# Side-chain swaps in a minibinder against TnsD

The target is the transposon Tn7 transposition protein TnsD C-terminal domain-containing protein from Paenibacillus terrae.

Target sequence: MDWRDLLSTYSDEKIVNLRFKRPDVYRWLYSNDREWLLQYNLDRKTKAGTFVSRVNWVERDLELVSEVEKVCFEIMANTTQTIRITTNEIGRRLYKLPLLSNRLQRLPKTQMILERLNESVGDFQIRRIKNNVRLLHKRVGIPKSWQVKRVSGLRKEVWMKYEKQIEQEIRAVIEEEYL

Starting binder: MSLLEKLEEAIRLAQRYGVADHSDSLMLYAFRRAEAALRSGGSSLSAAELAFYARMADEFLRRIYRRIRRRRRRRRR

Folding the sequences together gives this model.
């Protein structure tokens, strides 16, 4: 697609308006020609003066850190449905997936926080086991390991891999009842 | 113990004895942010958030004290 021809059609409009009117073209540009689009806009404004950063990346980075934290904490607070904390999930919930997927180099504080917050599959499984042991405790008292497997949707291989963690969490619930 | 005192204790013990897994590390990060909000007046935290943090801090403290007790039992052997 030759988006230069398209841009001439929308010459007086911002890229965000193109996103709204032609999301197919916007998606293609954002995925394939993002750096060229930014450079093209800079070149058009270079002769008018200083670098025209309509995007204050420092301010945007700080705002995004707060948004990322809030989404992460909302995911954590939902202990009845444990969802893996990933950049993609956070970006999806913020409606900013392309920004977080493709512009992290301009967002160093956000990148650092995402690296800290991201869960491996193993990290996620442990948090899900913790949440589901507590959930089952409310429902049935002292849960059995097979109930934790069922609620967590664990295949047998995964269930056996985390057998020790599951037993530790069940024992922690038992200890709390004694106290 | 007030929520602020619980968060401070959880952070202090985690610094001294470490955390067991990434889930605890996430909670510790959340505790630091909650502590900062409470010290600045607490107006940014809803009642639901306060209740969540109080419950999670209690659970976190129980977990870390359990680990401390286990270390002490191994030393006596």
């Amino acid at each position: 697609m030759d988006w230069r021809d398209l841009l001439s059609t929308y010459s007086d409009e911002k890229i965000v308006n193109l996103r709204f009117k032609r999301p197919d073209v916007y998606r293609w540009l954002y995925s394939n020609d993002r750096e060229w689009l930014l450079q093209y806009n800079l070149d058009r404004k270079t002769k008018a003066g200083t670098f025209v950063s309509r995007v204050n990346w420092v301010e945007r980075d700080l705002e995004l850190v707060s948004e990322v934290e809030k989404v992460c904490f909302e995911i954590m607070a939902n202990t009845t449905q444990t969802i893996r904390i990933t950049t993609n999930e956070i970006g999806r919930r913020l409606y900013k997936l392309p920004l977080l997927s493709n512009r992290l180099q301009r967002l160093p504080k956000t990148q650092m926080i995402l690296e800290r917050l991201n869960e491996s599959v193993g990290d996620f499984q442990i948090r899900r086991i913790k949440n589901n042991v507590r959930l089952l405790h409310k429902r049935v008292g002292i849960p059995k390991s097979w109930q934790v497997k069922r609620v967590s949707g664990l295949r047998k291989e995964v269930w056996m891999k985390y057998e020790k963690q599951i037993e530790q969490e069940i024992r922690a619930v038992i200890e709390e009842e004694y106290l | 113990m007030s929520l602020l005192e619980k968060l401070e204790e959880a952070i202090r013990l985690a610094q001294r004895y470490g955390v067991a897994d990434h889930s605890d590390s996430l909670m510790l990060y959340a505790f630091r942010r909650a502590e900062a909000a409470l010290r600045s007046g607490g107006s940014s935290l809803s009642a639901a958030e306060l209740a969540f943090y109080a419950r999670m801090a209690d659970e976190f403290l129980r977990r870390i004290y359990r680990r401390i007790r286990r270390r002490r039992r191994r030393r006596r052997r």

None of these binders was made or tested, so all structures and binding effects are predictions.

## Helix 2 and the arginines of helix 3

Variant 1 applies S23->G + L26->V + R63->K to the starting binder, the initial template. S23 rests against target R127 and K130, L26 against target M76, L117 and E119, and R63 pairs with target E169. Predicted affinity decreases sharply. The pose shifts, G23 only grazes target M76, V26 loses target E119, and K63 finds no steady partner. The shorter side chains may seat helix 2 less well.

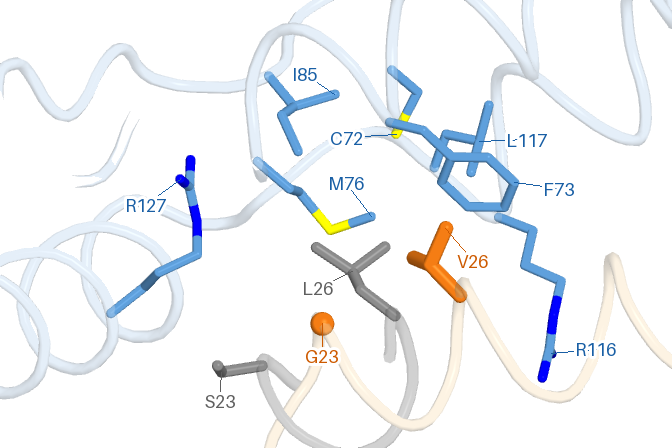
L26->V and S23->G near target M76, L117 and R127, with old side chains gray, new ones orange and target residues blue. Only one of the repeated predictions is pictured each time, with dashes for its possible hydrogen bonds; the text goes by what most predictions agree on, which may be fewer bonds.

Variant 2 is D24->N + Y29->R + R63->Q. D24 and R63 form salt bridges with target K130 and E169, while Y29 hydrogen-bonds to target E69 and lies against F73, I113, R116 and L117. Predicted binding is greatly reduced, and no reliable pose emerges. Arginine is probably a poor substitute for a ring in this partly hydrophobic site, and neutral amides cannot form salt bridges.

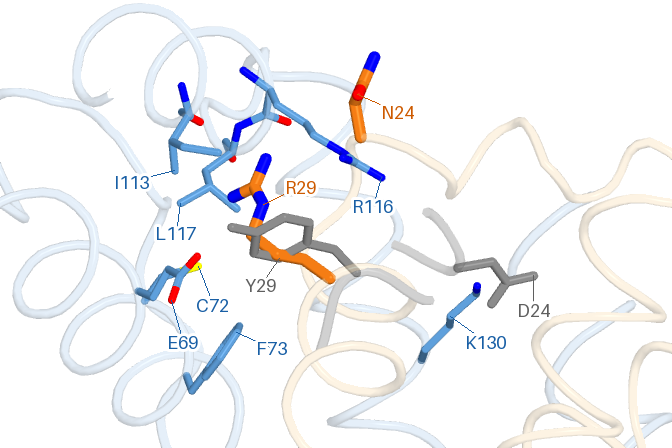
Y29->R and D24->N overlaid on the template's pose, near target E69, F73, L117 and K130.

Variant 3 combines D24->N + E59->F + R62->S + R63->Y. E59 brushes target R134, while D24, R62 and R63 pair with target K130, E176 and E169, respectively. The modelled interaction gets much weaker. The binder has no dependable placement, perhaps because these ion pairs all disappear together.

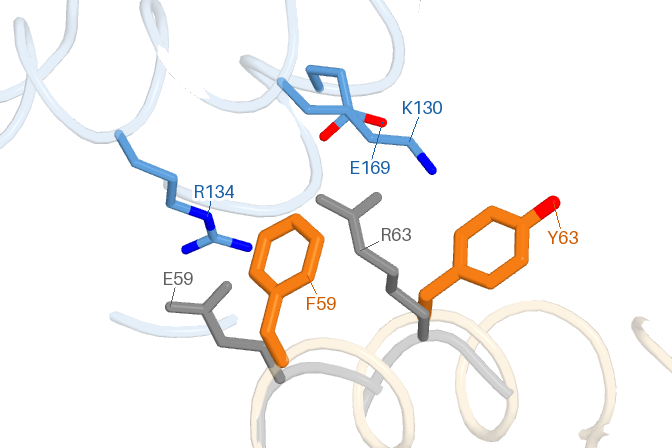
R63->Y and E59->F overlaid on the template's pose, near target K130, R134 and E169.

Variant 4 carries S23->N + R32->E + A54->S. S23 touches target R127 and K130, R32 sits near the like-charged target R116, and A54 has no steady contact. The combination is predicted to weaken binding. E32 gains a salt bridge with target R116, but N23 keeps only target R127, S54 stays unengaged, and binder R63 loses target E169 and K130. Those losses may outweigh the new charge pair.

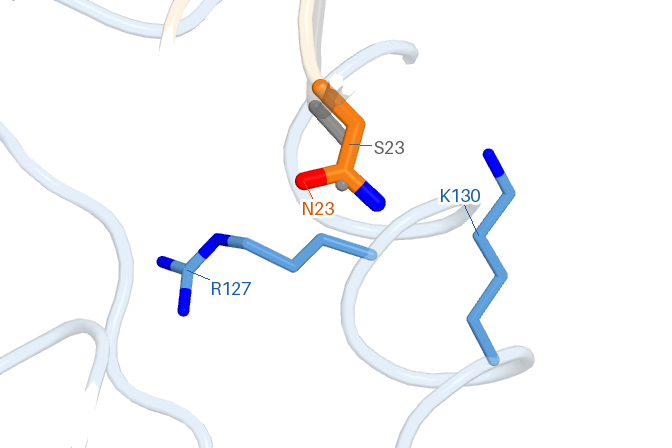
S23->N beside target R127 and K130.

In variant 5, the swaps are S23->A + L26->Y + A30->T + R62->L. S23 meets target R127 and K130, L26 covers target M76, L117 and E119, A30 touches target F73, and R62 pairs with target E176. Predicted affinity falls steeply, leaving the pose uncertain. The larger Y26 and branched T30 may fit poorly under helix 2, although the other swaps could also contribute.

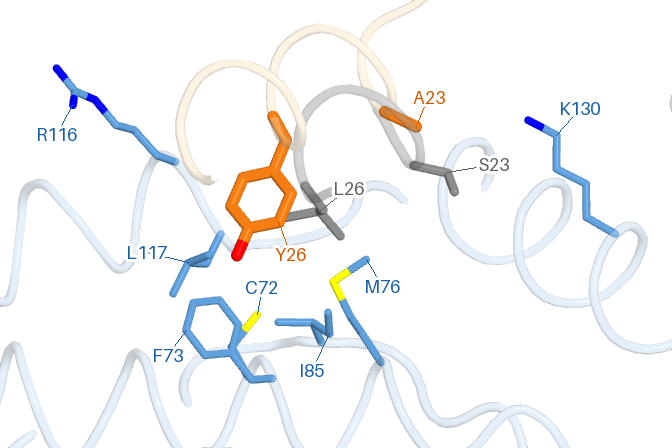
L26->Y and S23->A near target M76, I85, L117 and K130.

## Helix 3 and the surface around target F73

Variant 6 introduces M56->F + R62->K + R69->I. Binder M56 and R69 have no steady partners, and R62 forms its salt bridge with target E176. Predicted binding is improved, and this variant becomes the template. F56 lies against target A77 and T79, K62 touches target E176 without the salt bridge, and I69 skims target L179. Binder S23 also gains a hydrogen bond to target K130. The ring's added packing is a plausible cause, but no swap is isolated.

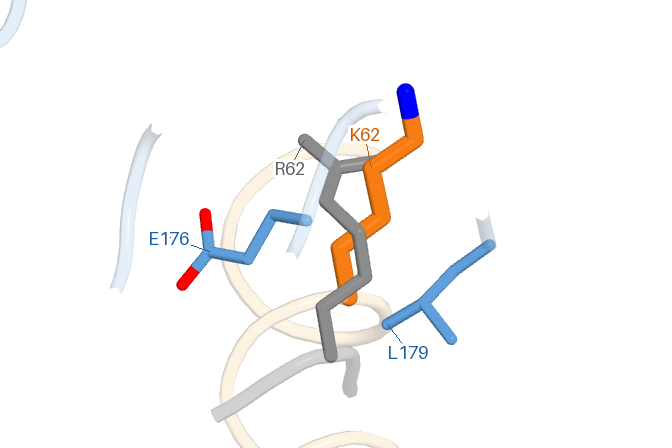
R62->K beside target E176 and L179.

Variant 7 makes Y29->K + A30->V + R33->K + R66->Y. Y29, A30 and R33 all touch target F73, with Y29 and R33 also bonding to target E69, and R66 pairs with target E175. The modelled interaction becomes far weaker and yields no trustworthy pose. Losing the Y29 ring while altering its neighbors probably disrupts the fit around target F73.

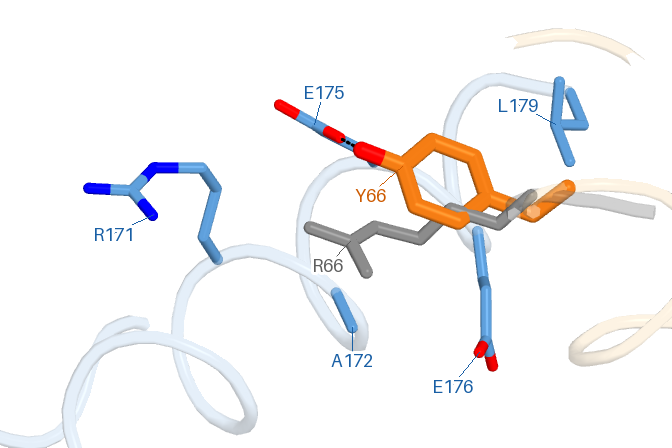
R66->Y near target R171, A172, E175 and E176.

Variant 8 is S23->Y + F52->M + K62->R. S23 touches target R127 and hydrogen-bonds to K130, F52 meets target A77, and K62 meets target E176. Predicted binding is essentially unchanged, so the template stays. Y23 lies along target R127 and K130, M52 reaches target F73 as well as A77, and R62 keeps target E176. Binder Y53 gains target F73, but D24 loses its salt bridge and F56 loses target T79. Gains and losses appear to cancel.

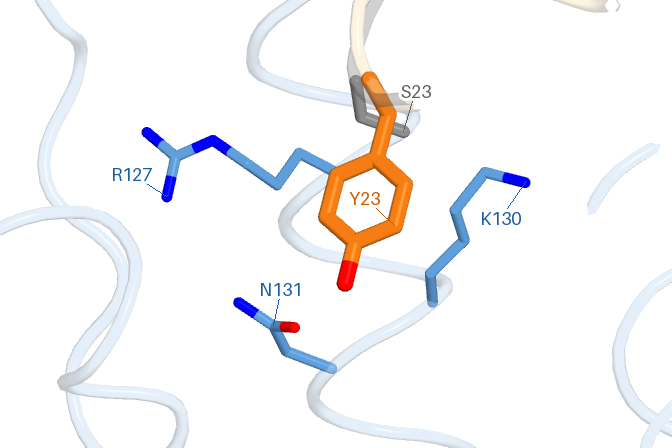
S23->Y beside target R127, K130 and N131.

Variant 9 brings together L26->N + F52->L + Y53->V + R70->T. L26 sits on target M76, L117 and E119, F52 on target A77, Y53 brushes target F73, and binder R70 pairs with target E175. These swaps are predicted to weaken binding greatly, and no clear pose remains. A polar amide at position 26 likely suits the hydrophobic surface poorly, and threonine cannot replace the ion pair.

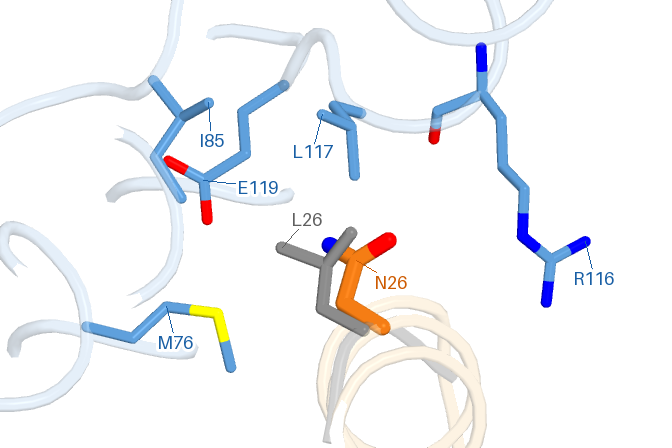
L26->N overlaid on the template's pose, near target M76, I85, L117 and E119.

Variant 10 applies R63->P + Y65->Q + R66->L. R63 now sits near the positive target K130 and R134 without a salt bridge, Y65 grazes target L179, and R66 pairs with target E175. Predicted affinity decreases markedly. L66 touches target E175, E176 and L179, while P63 and Q65 make only marginal contact. Proline may distort helix 3, since it cannot donate a backbone hydrogen bond.

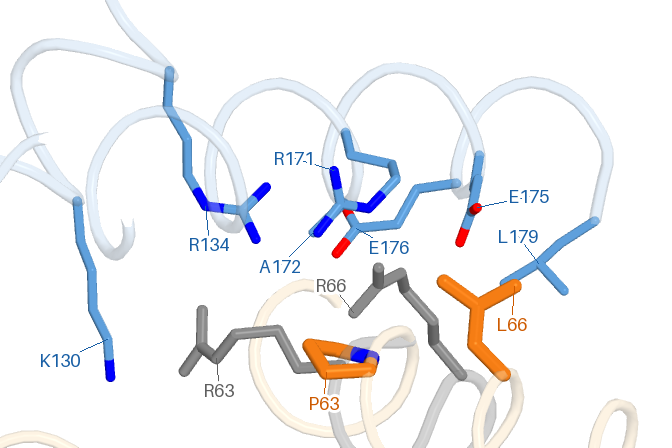
R66->L and R63->P near target R134, E175, E176 and L179.

## The hydrophobic patch and its charged borders

Variant 11 carries D24->S + Y29->L + F56->D + R66->F. D24 and R66 pair with target K130 and E175, Y29 spans the site between target E69 and L117, and F56 covers target A77 and T79. Predicted binding is severely reduced, with no settled pose. Leucine lacks tyrosine's ring and hydroxyl, and aspartate puts a charge where a ring lay, so either may be costly.

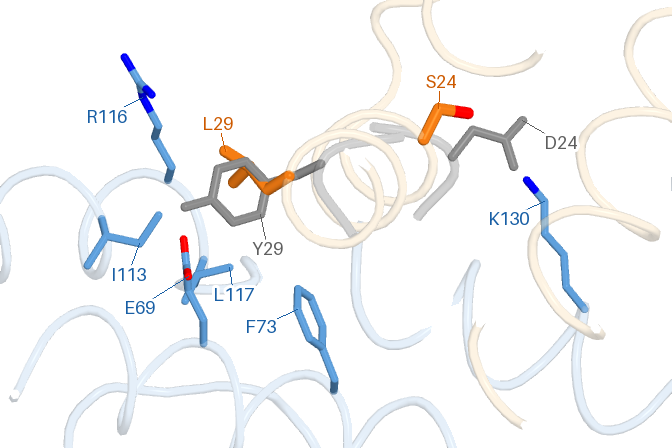
Y29->L and D24->S near target E69, F73, L117 and K130.

Variant 12 is A30->R + R55->D + E59->D + R70->K. A30 touches target F73, R55 lies near the positive target K138, and E59 and binder R70 pair with target R134 and E175. The modelled interaction gets weaker. D55 bridges to target R134 and K138, D59 keeps target R134, and binder K70 hardly reaches target E175. R30 meets target M76 and the backbone of E69, but binder Y29 and R33 lose target F73. Crowding at position 30 may outweigh the better charge match.

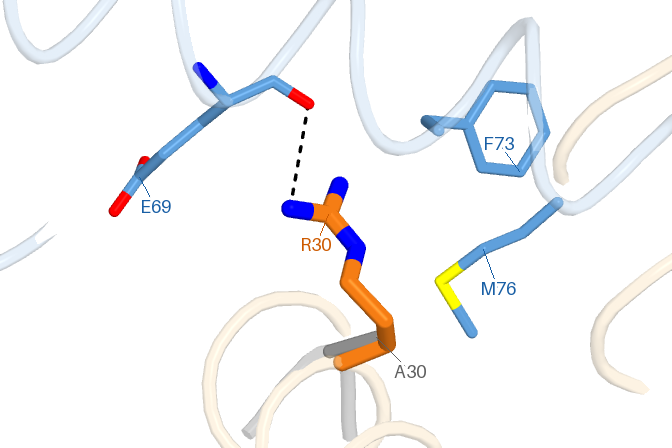
A30->R beside target E69, F73 and M76.

Variant 13 combines F56->I + E59->D + R63->H. F56 rests on target A77 and T79, E59 pairs with target R134, and R63 lies near target K130 and R134. Predicted affinity drops substantially. Neither I56 nor D59 holds a steady contact, and H63 only skims target R134 and E176. D59 keeps its salt bridge in variant 12, so the missing ring is the likelier cause.

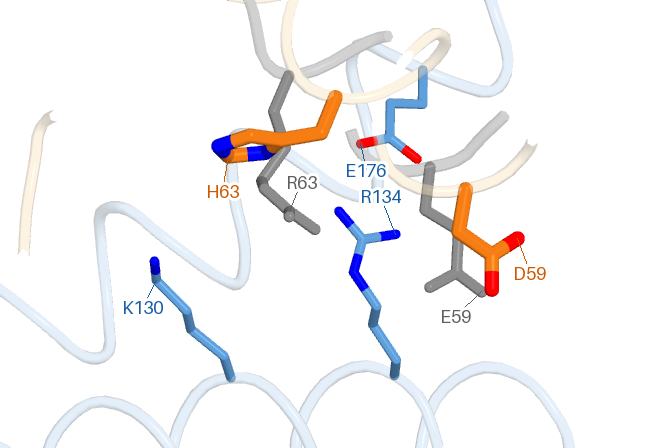
R63->H and E59->D near target K130, R134 and E176.

Variant 14 introduces D21->E + A30->P + R63->A + Y65->I. D21 pairs with target K130, A30 touches target F73, R63 neighbors target K130 and R134, and Y65 brushes target L179. The set is predicted to weaken binding drastically, and the binder's position is unresolved. Proline within helix 2 may deform the segment that carries Y29 and R33.

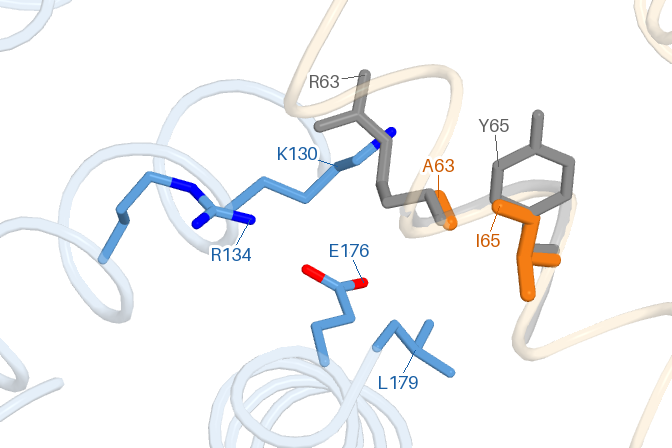
R63->A and Y65->I overlaid on the template's pose, near target K130, R134, E176 and L179.

Variant 15 makes A30->W + R55->Y + R70->W. A30 meets target F73, R55 is close to target K138, and binder R70 pairs with target E175. The modelled interaction gets much weaker. W30 lies on target C72 and F73, Y55 grazes target R134, and W70 has no steady partner. Binder Y29 loses target F73 and L117, and R33 loses target F73. As with arginine, bulk at position 30 seems to displace its neighbors.

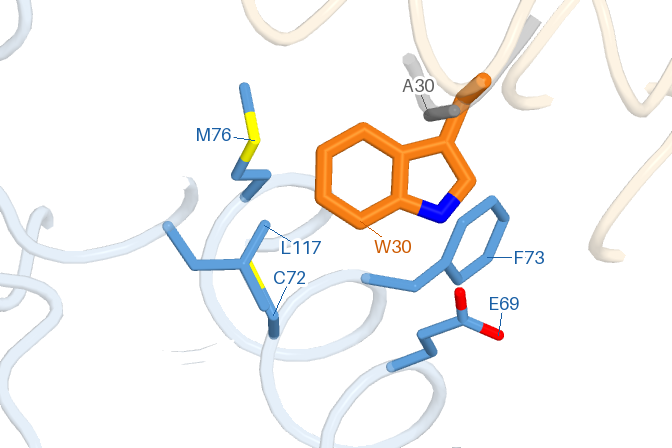
A30->W near target E69, C72, F73 and L117.

Variant 16 is F52->M + K62->R + R63->S + R66->A. F52 touches target A77, K62 touches target E176, and R63 neighbors target K130 and R134. R66 pairs with target E175 but also lies near target R171. Predicted affinity increases, and this variant becomes the template. M52 and binder Y53 engage target F73, F56 trades target T79 for M76, and R62 keeps target E176. S63 makes only light contact, while A66 fits against target E175 and L179. Relief of charge repulsion may help, but other replacements at positions 63 and 66 appear in weaker variants, and the contacts do not single out a cause.

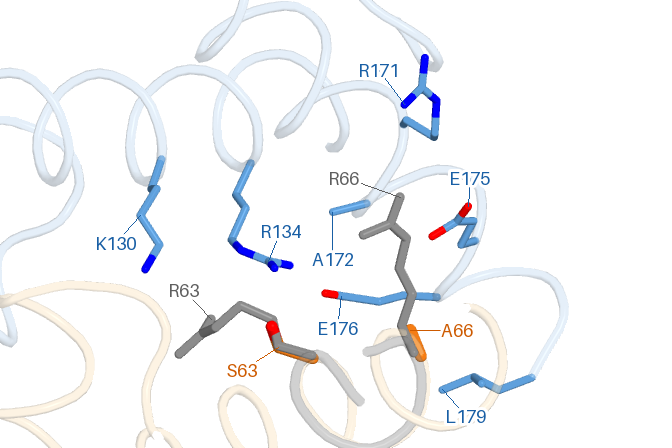
R66->A and R63->S near target K130, R134, R171, E175 and L179.

## What the target asks of a binder

Variant 16 is the best design overall, with a confidently modelled interface and stronger predicted binding than the start. It carries F52->M + M56->F + R63->S + R66->A + R69->I, with position 62 back to arginine.

Final binder: MSLLEKLEEAIRLAQRYGVADHSDSLMLYAFRRAEAALRSGGSSLSAAELAMYARFADEFLRSIYARIIRRRRRRRR

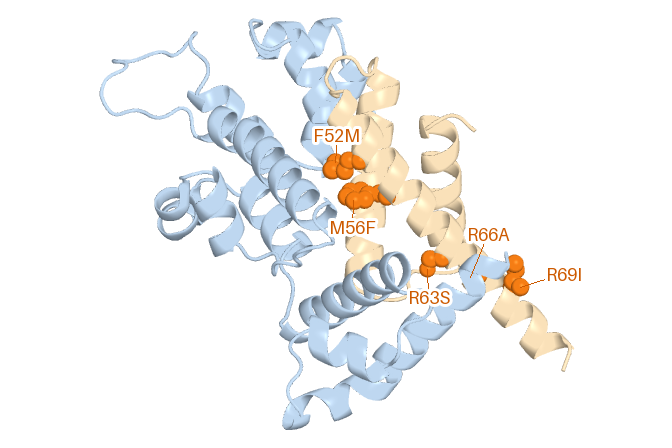
The whole final complex, with the target pale blue, the binder pale orange and side chains that differ from the start as orange spheres.

Because swaps always come in groups, preferences at single positions are inferences. The predictions favor close coverage of target F73, M76, A77 and L117. On binder helix 2, that means leucine at 26, methionine at 27, tyrosine at 29 and a small alanine at 30. On helix 3, they favor phenylalanine at 56, with methionine or phenylalanine at 52 and tyrosine at 53.

Around this patch, the favored design pairs binder D21 and D24 with target K130, binder R33 with target E69, and binder R70 with target E175. Position 23 accepts serine or tyrosine, and position 62 arginine or lysine. Small, neutral residues at 63 and 66 suit the best design, where the target's positive side chains lie nearby.

The predictions argue against replacing binder Y29, L26 or F56, enlarging position 30, or placing proline in either contacting helix. They also give no support to adding salt bridges at the expense of existing packing.